Nanobody variants against L-dopachrome isomerase

Target, L-dopachrome isomerase from Streptophytina: MPTLNLFTNIPVDAVTTSDILKDATKALSKIIGKPESYVMVVMHGGVPIVFAGTEAPAAFAEVISIGGLGQSVNAKLSSTIADILQTKLSIDSSRFYIKFFDSPRPFFGFNGTTF

Starting nanobody (VHH, 126 residues): QVQLVESGGALVQPGGSLRLSCAASGFTFRIRVVRWYRQAPGKEREWVAAISLRTGYTTYEDSVKGRFTISRDDARNTVYLQMNSLKPEDTAVYYCAAEPASRSPAYDPSEDRHHWGQGTQVTVSS

Here is the predicted structure of the unmutated complex.
């Protein structure tokens, strides 16, 4: 149920996209402490973004999880996802926002019902 | 300023191994990412591998995955590229580059300064 939604104004080719999805899945699972089988990562490349008045490379992400979030976990997710984006896409971490959402079980649907 | 010195390039036979070094000096605490690039004769410089000095995260270009390993020694301010199962296609001058840290969202990445080394020649030939 950890879900990462990634947006960037960088066009991302299929090989790089696959690498990001795989590495982000491992990171979410390890840091949040939930099985990879319930992790979803969504990538949106080539999306218009203006940050601080400029269209220079930037990214935005959302993390949704049923528990497992907190100040320490969130800080580690922030730095880890920032490093994946910086090493693979050359997006500076100062141009990256990530927001964390703790979801109650009834507000997260799966398999035709809720958790 | 950050200064980078590459070393370890040599002539090796196909299937051989080499370890390249990228030694950093100066304002090394400002380095966020170190990248290896290579440039074959008549070709443009291409990215090979990268490591984040913040988290230790590593990533590789597809053609070198499983053969090359990037690592670091923080005590010596040195980043290594271990190259195994070398092929003639790996023949190139290898460069390391440092990417600085920034804290400002107004920072324009096109103004990002890569601190380049002078390069070290790797030749894979029988």
């Amino acid at each position: 149920m950890p879900t990462l939604n990634l947006f960037t104004n960088i066009p991302v080719d299929a090989v790089t996209t696959s690498d990001i999805l795989k590495d982000a899945t491992k990171a979410l699972s390890k840091i949040i402490g939930k099985p990879e089988s319930y992790v979803m990562v969504v990538m949106h490349g080539g999306v218009p973004i203006v940050f601080a008045g400029t269209e220079a490379p930037a990214a935005f992400a959302e993390v949704i999880s049923i528990g497992g979030l907190g100040q320490s976990v969130n800080a580690k997710l922030s730095s880890t996802i920032a490093d994946i984006l910086q090493t693979k896409l050359s997006i500076d971490s100062s141009r990256f926002y990530i927001k964390f959402f703790d979801s109650p079980r009834p507000f997260f649907g799966f398999n035709g019902t809720t958790f | 300023q950050v200064q980078l010195v590459e070393s370890g390039g040599a002539l090796v036979q196909p299937g051989g191994s080499l370890r390249l070094s990228c030694a950093a000096s100066g304002f090394t605490f400002r380095i966020r990412v170190v990248r290896w690039y290579r440039q074959a004769p008549g070709k443009e410089r291409e990215w090979v591998a990268a490591i984040s000095l913040r988290t230790g995260y590593t990533t590789y270009e597809d053609s070198v995955k499983g053969r090359f390993t990037i690592s670091r020694d923080d005590a010596r301010n040195t980043v290594y590229l271990q190259m195994n199962s070398l092929k003639p296609e790996d023949t190139a001058v290898y460069y390391c580059a440092a990417e600085p840290a920034s804290r400002s969202p107004a920072y324009d990445p096109s103004e990002d300064r890569h601190h380049w080394g002078q390069g070290t020649q790797v030749t894979v030939s029988s």

The target site considered here has a helical part, made of D23, S79, T80, A82, D83, I84, Q86, T87 and K88. Beside it lie two loop stretches, one with F51, A52 and T54 to P57, the other with S90 and D92 to R95. Residues are numbered sequentially along each chain, without an antibody numbering scheme. Every structure and outcome below is a prediction, and none comes from measurement. The starting nanobody cannot be placed on the target with confidence.

Variant 1. P105Q replaces a CDR3 proline, whose contacts are unknown, with a flexible polar residue. Computed binding goes down relative to the start, which remains the best design so far. The variant has no reliable placement either, so contacts cannot explain the result.

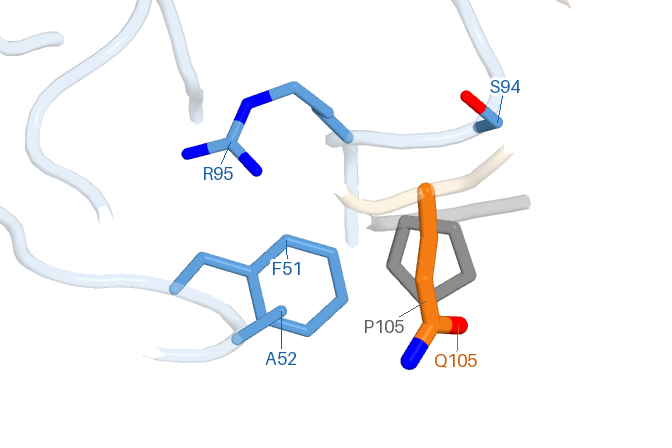
P105Q with target F51, A52, S94 and R95, showing the old side chain in gray, the new one in orange and target residues in blue. Dashes in these pictures mark polar contacts in a single prediction; the text follows the consensus of the predictions, so the two can differ.

Variant 2. R35L/Y57H/R103D changes one residue in each of CDR1, CDR2 and CDR3, none with an assignable partner. The combination is predicted to be deleterious and is dropped. The binding mode stays uncertain. Losing two arginines and adding an aspartate makes the binder less positive, but no single edit can be blamed.

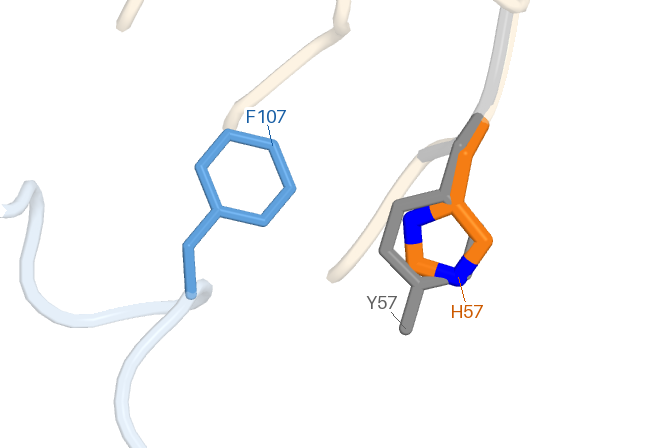
Y57H with target F107, the old binder superposed on the new pose.

Variant 3. R32G/S102D removes a CDR1 side chain and puts an acid in CDR3, again at positions with undefined contacts. The prediction is that the pair is harmful, so the start is retained. No trustworthy pose emerges to show whether loop flexibility or charge is responsible.

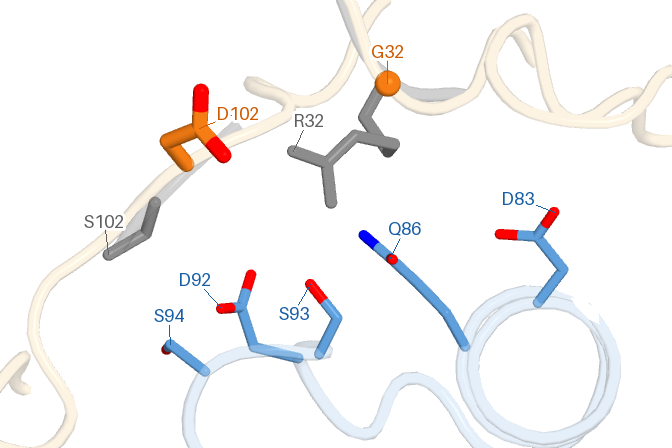
R32G/S102D with target D83, Q86, D92, S93 and S94.

Variant 4. V33N exchanges a hydrophobic CDR1 residue, with no known partner in the start, for an amide of similar size. Computed binding falls, and valine stays. The position may prefer a nonpolar side chain, though the complex is too uncertain to show why.

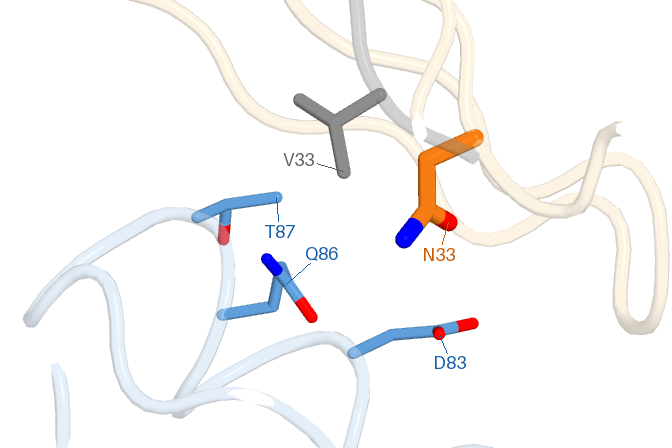
V33N with target D83, Q86 and T87.

Variant 5. R35H/S52H/S104N puts histidines in CDR1 and CDR2 and an asparagine in CDR3. What the old residues touch is unresolved. Together the edits are predicted to be harmful, and none is kept. This variant also lacks a dependable pose, leaving the cause open.

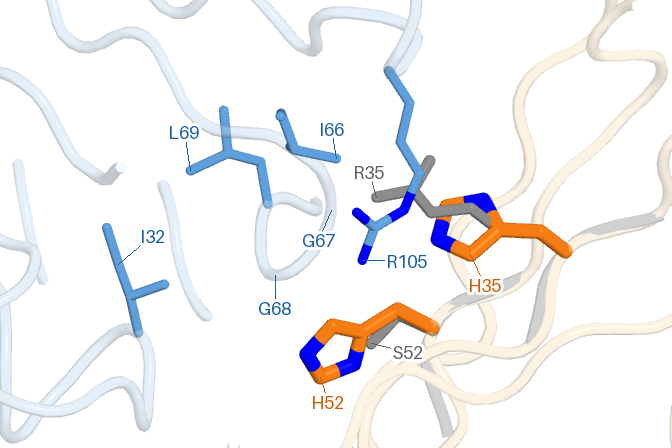
R35H/S52H with target I32, I66, G67, G68, L69 and R105, the old binder superposed on the new pose.

Variant 6. Y57V trades a CDR2 tyrosine of undetermined contacts for a small branched residue. This lowers computed binding, and the start is still the best design so far. The ring or its hydroxyl may be useful, but there is no settled interface against which to check that idea.

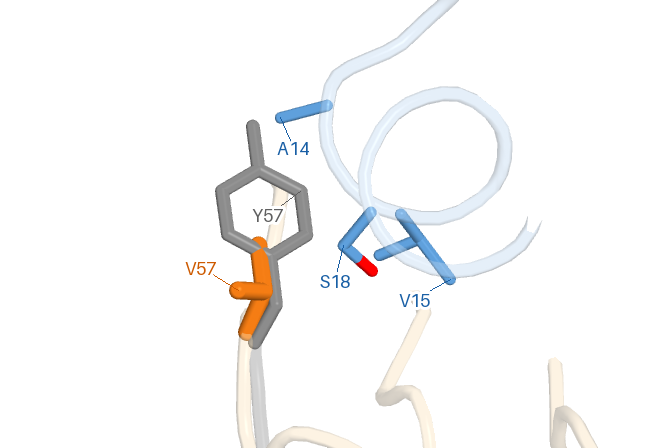
Y57V with target A14, V15 and S18, the old binder superposed on the new pose.

Variant 7. P109Y replaces another CDR3 proline, also without a defined partner, with an aromatic residue. The edit is predicted to be beneficial and is carried forward. The binder now takes a definable position, with its Y109 resting against target A56 and P57. Alanine and proline offer a nonpolar surface that suits a flat ring, which probably helps anchor CDR3. Release of the proline's backbone constraint may also contribute.

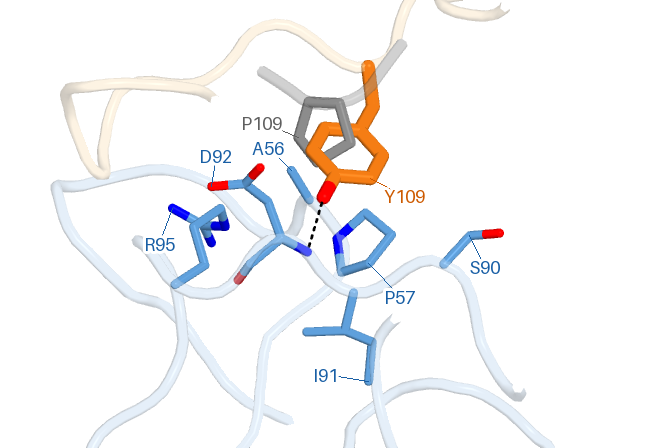
P109Y with target A56, P57, S90, I91, D92 and R95.

Variant 8. T55H alters a CDR2 threonine that lies against target S79 and D83 and hydrogen-bonds to D83. Computed binding goes up sharply, making this the best design so far. H55 hydrogen-bonds to target S79, covers S79, T80 and D83, and makes a backbone hydrogen bond to D83. Nearby, binder R54 reaches target S79, binder Y57 reaches T80, and binder T58 gains a backbone hydrogen bond to K88. In exchange, binder R35 loses its packing with T87, and the hydrogen bonds from R54 to target S93 and from Y57 to target D23 disappear. The gain may reflect a reseating of CDR2 along the helix as much as the imidazole itself.

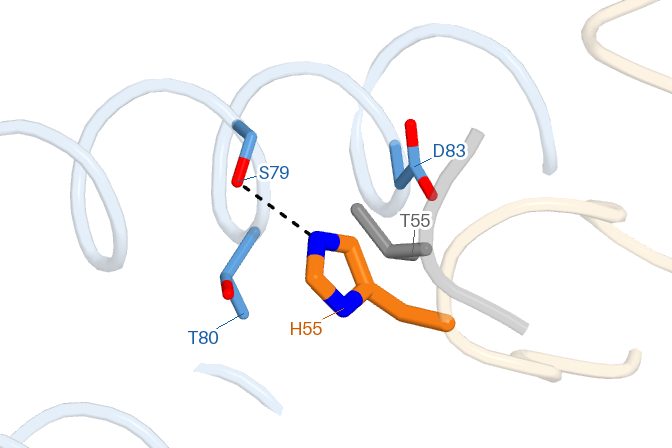
T55H with target S79, T80 and D83.

Variant 9. S52A removes the hydroxyl from a CDR2 serine in contact with target D83. It is predicted to be strongly deleterious, and serine is retained. A52 still meets D83, but its neighbours shift. Binder R54 no longer lies against D83, and binder H55 loses both its contact with T80 and its backbone hydrogen bond to D83. Binder R35 and Y57 gain contact with target T87, and Y57 bonds to D23. In this design, the serine seems to help hold H55 and the surrounding loop against the helix.

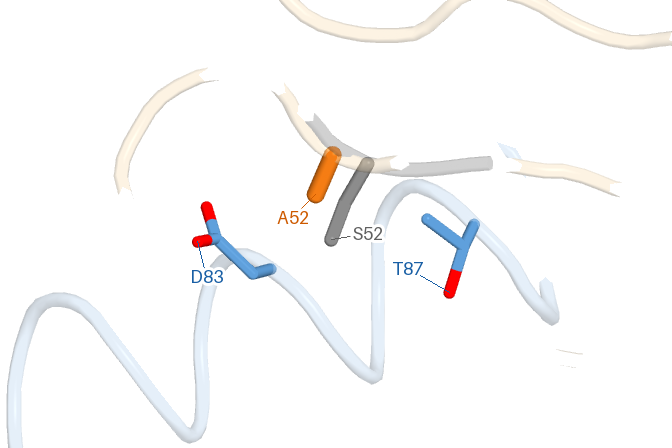
S52A with target D83 and T87.

Variant 10. P100L/S102L puts two leucines in CDR3. Binder P100 only grazes target Q86 and D92, while binder S102 has a backbone hydrogen bond to D92 and a hydrogen bond to S94. The pair is predicted to be helpful, and both edits join P109Y and T55H. L100 remains marginal, just brushing D92. L102 keeps the backbone bond, gives up the bond to S94 and lies along target D92 and R95. In CDR2, binder R54 regains its bond to target S93, and binder Y57 bonds to D23 and meets T87, while R54 leaves S79 and both H55 and Y57 leave T80. Leucine against the aliphatic parts of D92 and R95 is a plausible source of the gain, though the two edits are not separated.

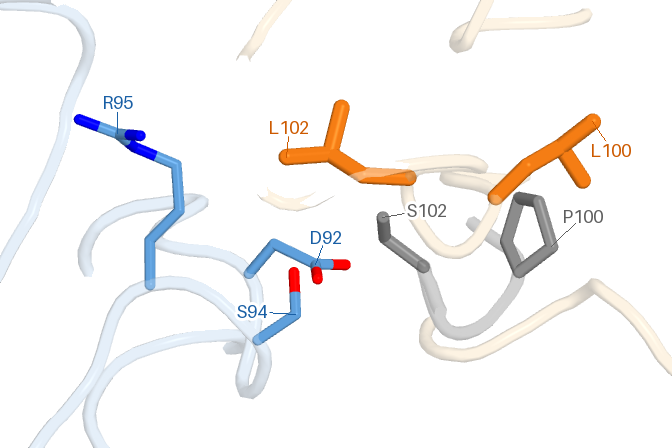
P100L/S102L with target D92, S94 and R95.

Variant 11. V33A/L102Q shortens the CDR1 valine that sits against target Q86 and T87, and puts an amide in place of the CDR3 leucine beside target D92 and R95. Computed binding drops steeply, and neither edit is kept. A33 hardly reaches Q86, and Q102 touches D92 without the backbone bond or the R95 contact. Binder R32 also loses Q86, Y57 loses its packing with D23, and H55 exchanges its backbone bond to D83 for another hydrogen bond to that residue. Binder R35 and A50 gain contact with T87. Both edits remove nonpolar contact, so either or both could account for the loss.

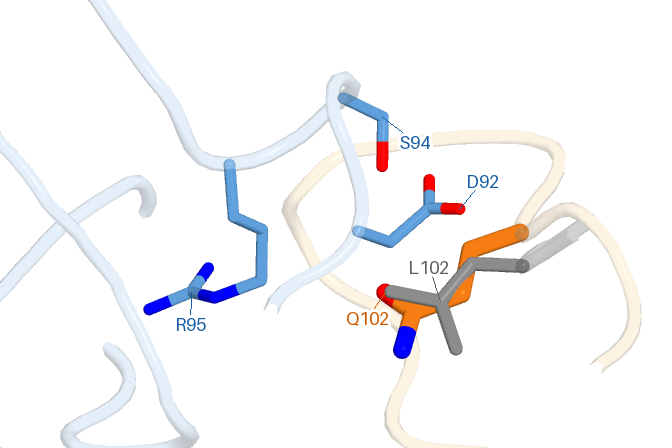
L102Q with target D92, S94 and R95.

Variant 12. Y57W/P105W/A106Y introduces large aromatics in CDR2 and CDR3. Binder Y57 hydrogen-bonds to target D23 and rests on D23, I84 and T87. Binder P105 sits against target F51 with a backbone hydrogen bond to R95, and binder A106 skims target A52 and T54. The set is predicted to be very harmful and is discarded. W57 spreads over target D23, A27, T80, D83 and I84, but lacks the D23 hydrogen bond and the T87 contact. W105 keeps the proline's contacts and adds target S94, while Y106 stays peripheral. Binder A50 gains T87, and binder H55 loses its backbone bond to D83. The lost CDR2 hydrogen bonds may outweigh the added surface, although the cost cannot be assigned to one edit.

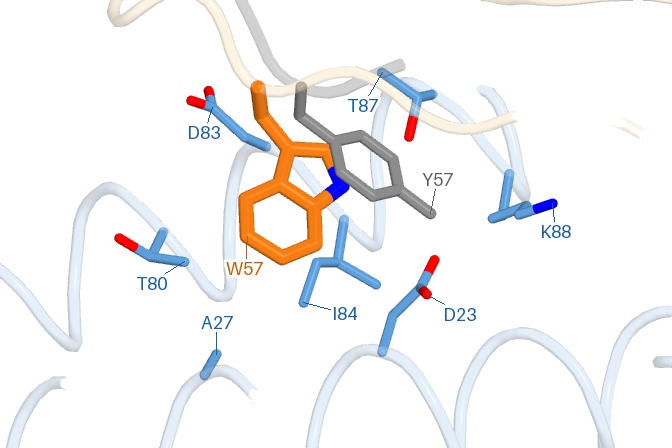
Y57W with target D23, A27, T80, D83, I84, T87 and K88.

Variant 13. H55K/L102M/P105W changes the CDR2 histidine bonded to target S79 and D83, the CDR3 leucine against D92 and R95, and the CDR3 proline that engages F51 and R95. Computed binding goes down, leaving variant 10 as the best design so far. K55 and M102 reproduce the contacts of the residues they replace, and binder Y109 gains target R95. W105, however, has no persistent contact with the target. Losing the hold on F51 is a possible cause, but tryptophan keeps that hold in variant 12, so its behaviour appears to depend on the accompanying edits.

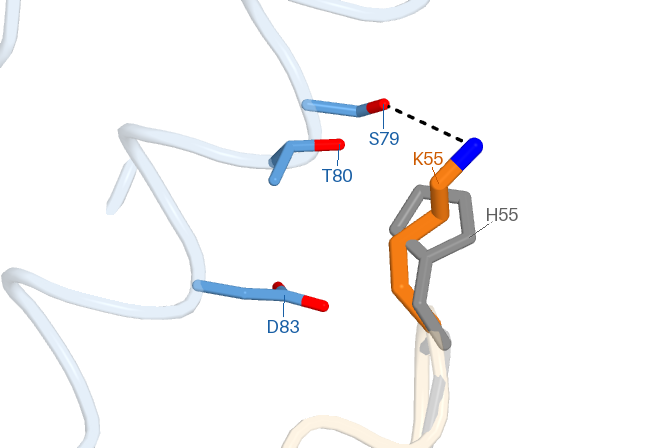
H55K with target S79, T80 and D83.

Variant 14. R35L replaces the CDR1 arginine that hydrogen-bonds to target S90 and to the backbone of Q86 and T87. The predicted effect is severely deleterious, and arginine stays. With leucine, the binder can no longer be placed reliably. Arginine probably anchors it by donating hydrogen bonds to carbonyls at the end of the helix, which leucine cannot do. Variants 2 and 5 also remove this arginine and fit that reading, though they carry other edits.

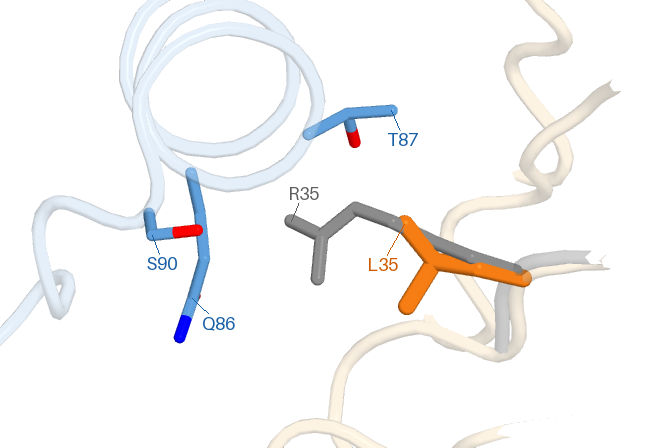
R35L with target Q86, T87 and S90, the variant superposed on the earlier design's pose.

Variant 15. S52A/H55T/L100V edits CDR2 and CDR3. In the best design so far, binder S52 touches and hydrogen-bonds to target D83, binder H55 bonds to S79 and D83, and binder L100 just brushes D92. Computed binding goes up, and all three edits are kept. A52 touches D83 without a hydrogen bond. T55 lies against S79 and D83, loses the S79 bond, and holds D83 through both backbone and side-chain hydrogen bonds. V100 stays marginal, while binder E99 gains packing with target Q86. The contrast with variant 9 suggests that positions 52 and 55 are coupled, with threonine perhaps supplying the hydroxyl for D83 that alanine lacks. Positions 100 and 102 also differ between those variants, so the coupling remains an inference.

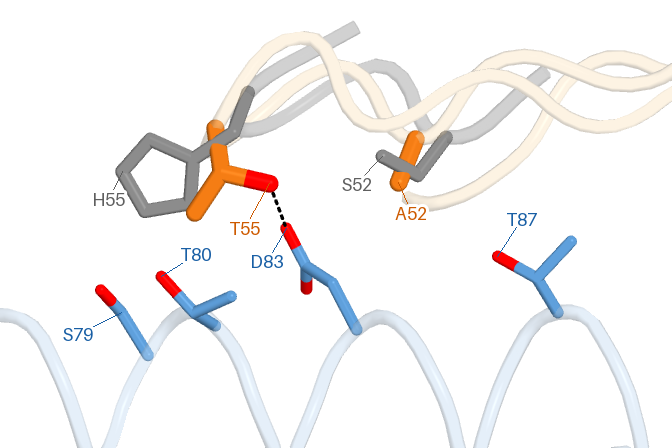
S52A/H55T with target S79, T80, D83 and T87.

The best design overall is variant 15: QVQLVESGGALVQPGGSLRLSCAASGFTFRIRVVRWYRQAPGKEREWVAAIALRTGYTTYEDSVKGRFTISRDDARNTVYLQMNSLKPEDTAVYYCAAEVALRSPAYDYSEDRHHWGQGTQVTVSS

It differs from the start by S52A/P100V/S102L/P109Y, with position 55 back at threonine. Its computed binding is far better than that of the start, and its interface is predicted with confidence.

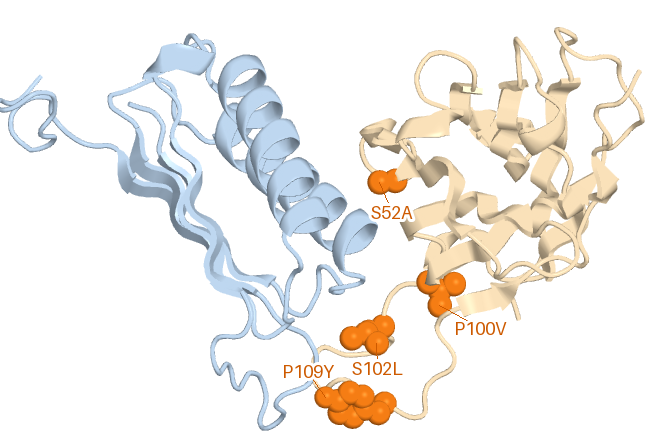
The whole final complex, with the target pale blue, the binder pale orange and the side chains that differ from the start as orange spheres.

Against this target, the predictions favor a binder that grips the helix with CDR1 and CDR2 and covers the adjoining loops with CDR3. In CDR1, they favor arginine at 35 for the backbone of target Q86 and T87, and a nonpolar valine at 33 against the same residues, with binder R32 also touching Q86. In CDR2, the focus is target D83, which takes a salt bridge from binder R54 and hydrogen bonds from position 55. Positions 52 and 55 appear best chosen together, as serine with histidine or, in the best design, alanine with threonine. Tyrosine at 57 offers both a hydroxyl for target D23 and a ring for I84 and T87.

In CDR3, the predictions favor leucine at 102 along target D92 and R95, proline at 105 against F51, and tyrosine at 109 on the A56 and P57 patch, which binder Y107 shares. Binder E99 hydrogen-bonds to target Q86 and S90, and binder R113 forms a salt bridge with D92, although these two, like R54 and Y107, are never varied. The predictions disfavor replacing R35, shrinking V33 or making it polar, and losing the tyrosine at 57. They also weigh against combinations that add aromatic bulk or polar side chains at the expense of the backbone hydrogen bonds to target D83, D92 and R95.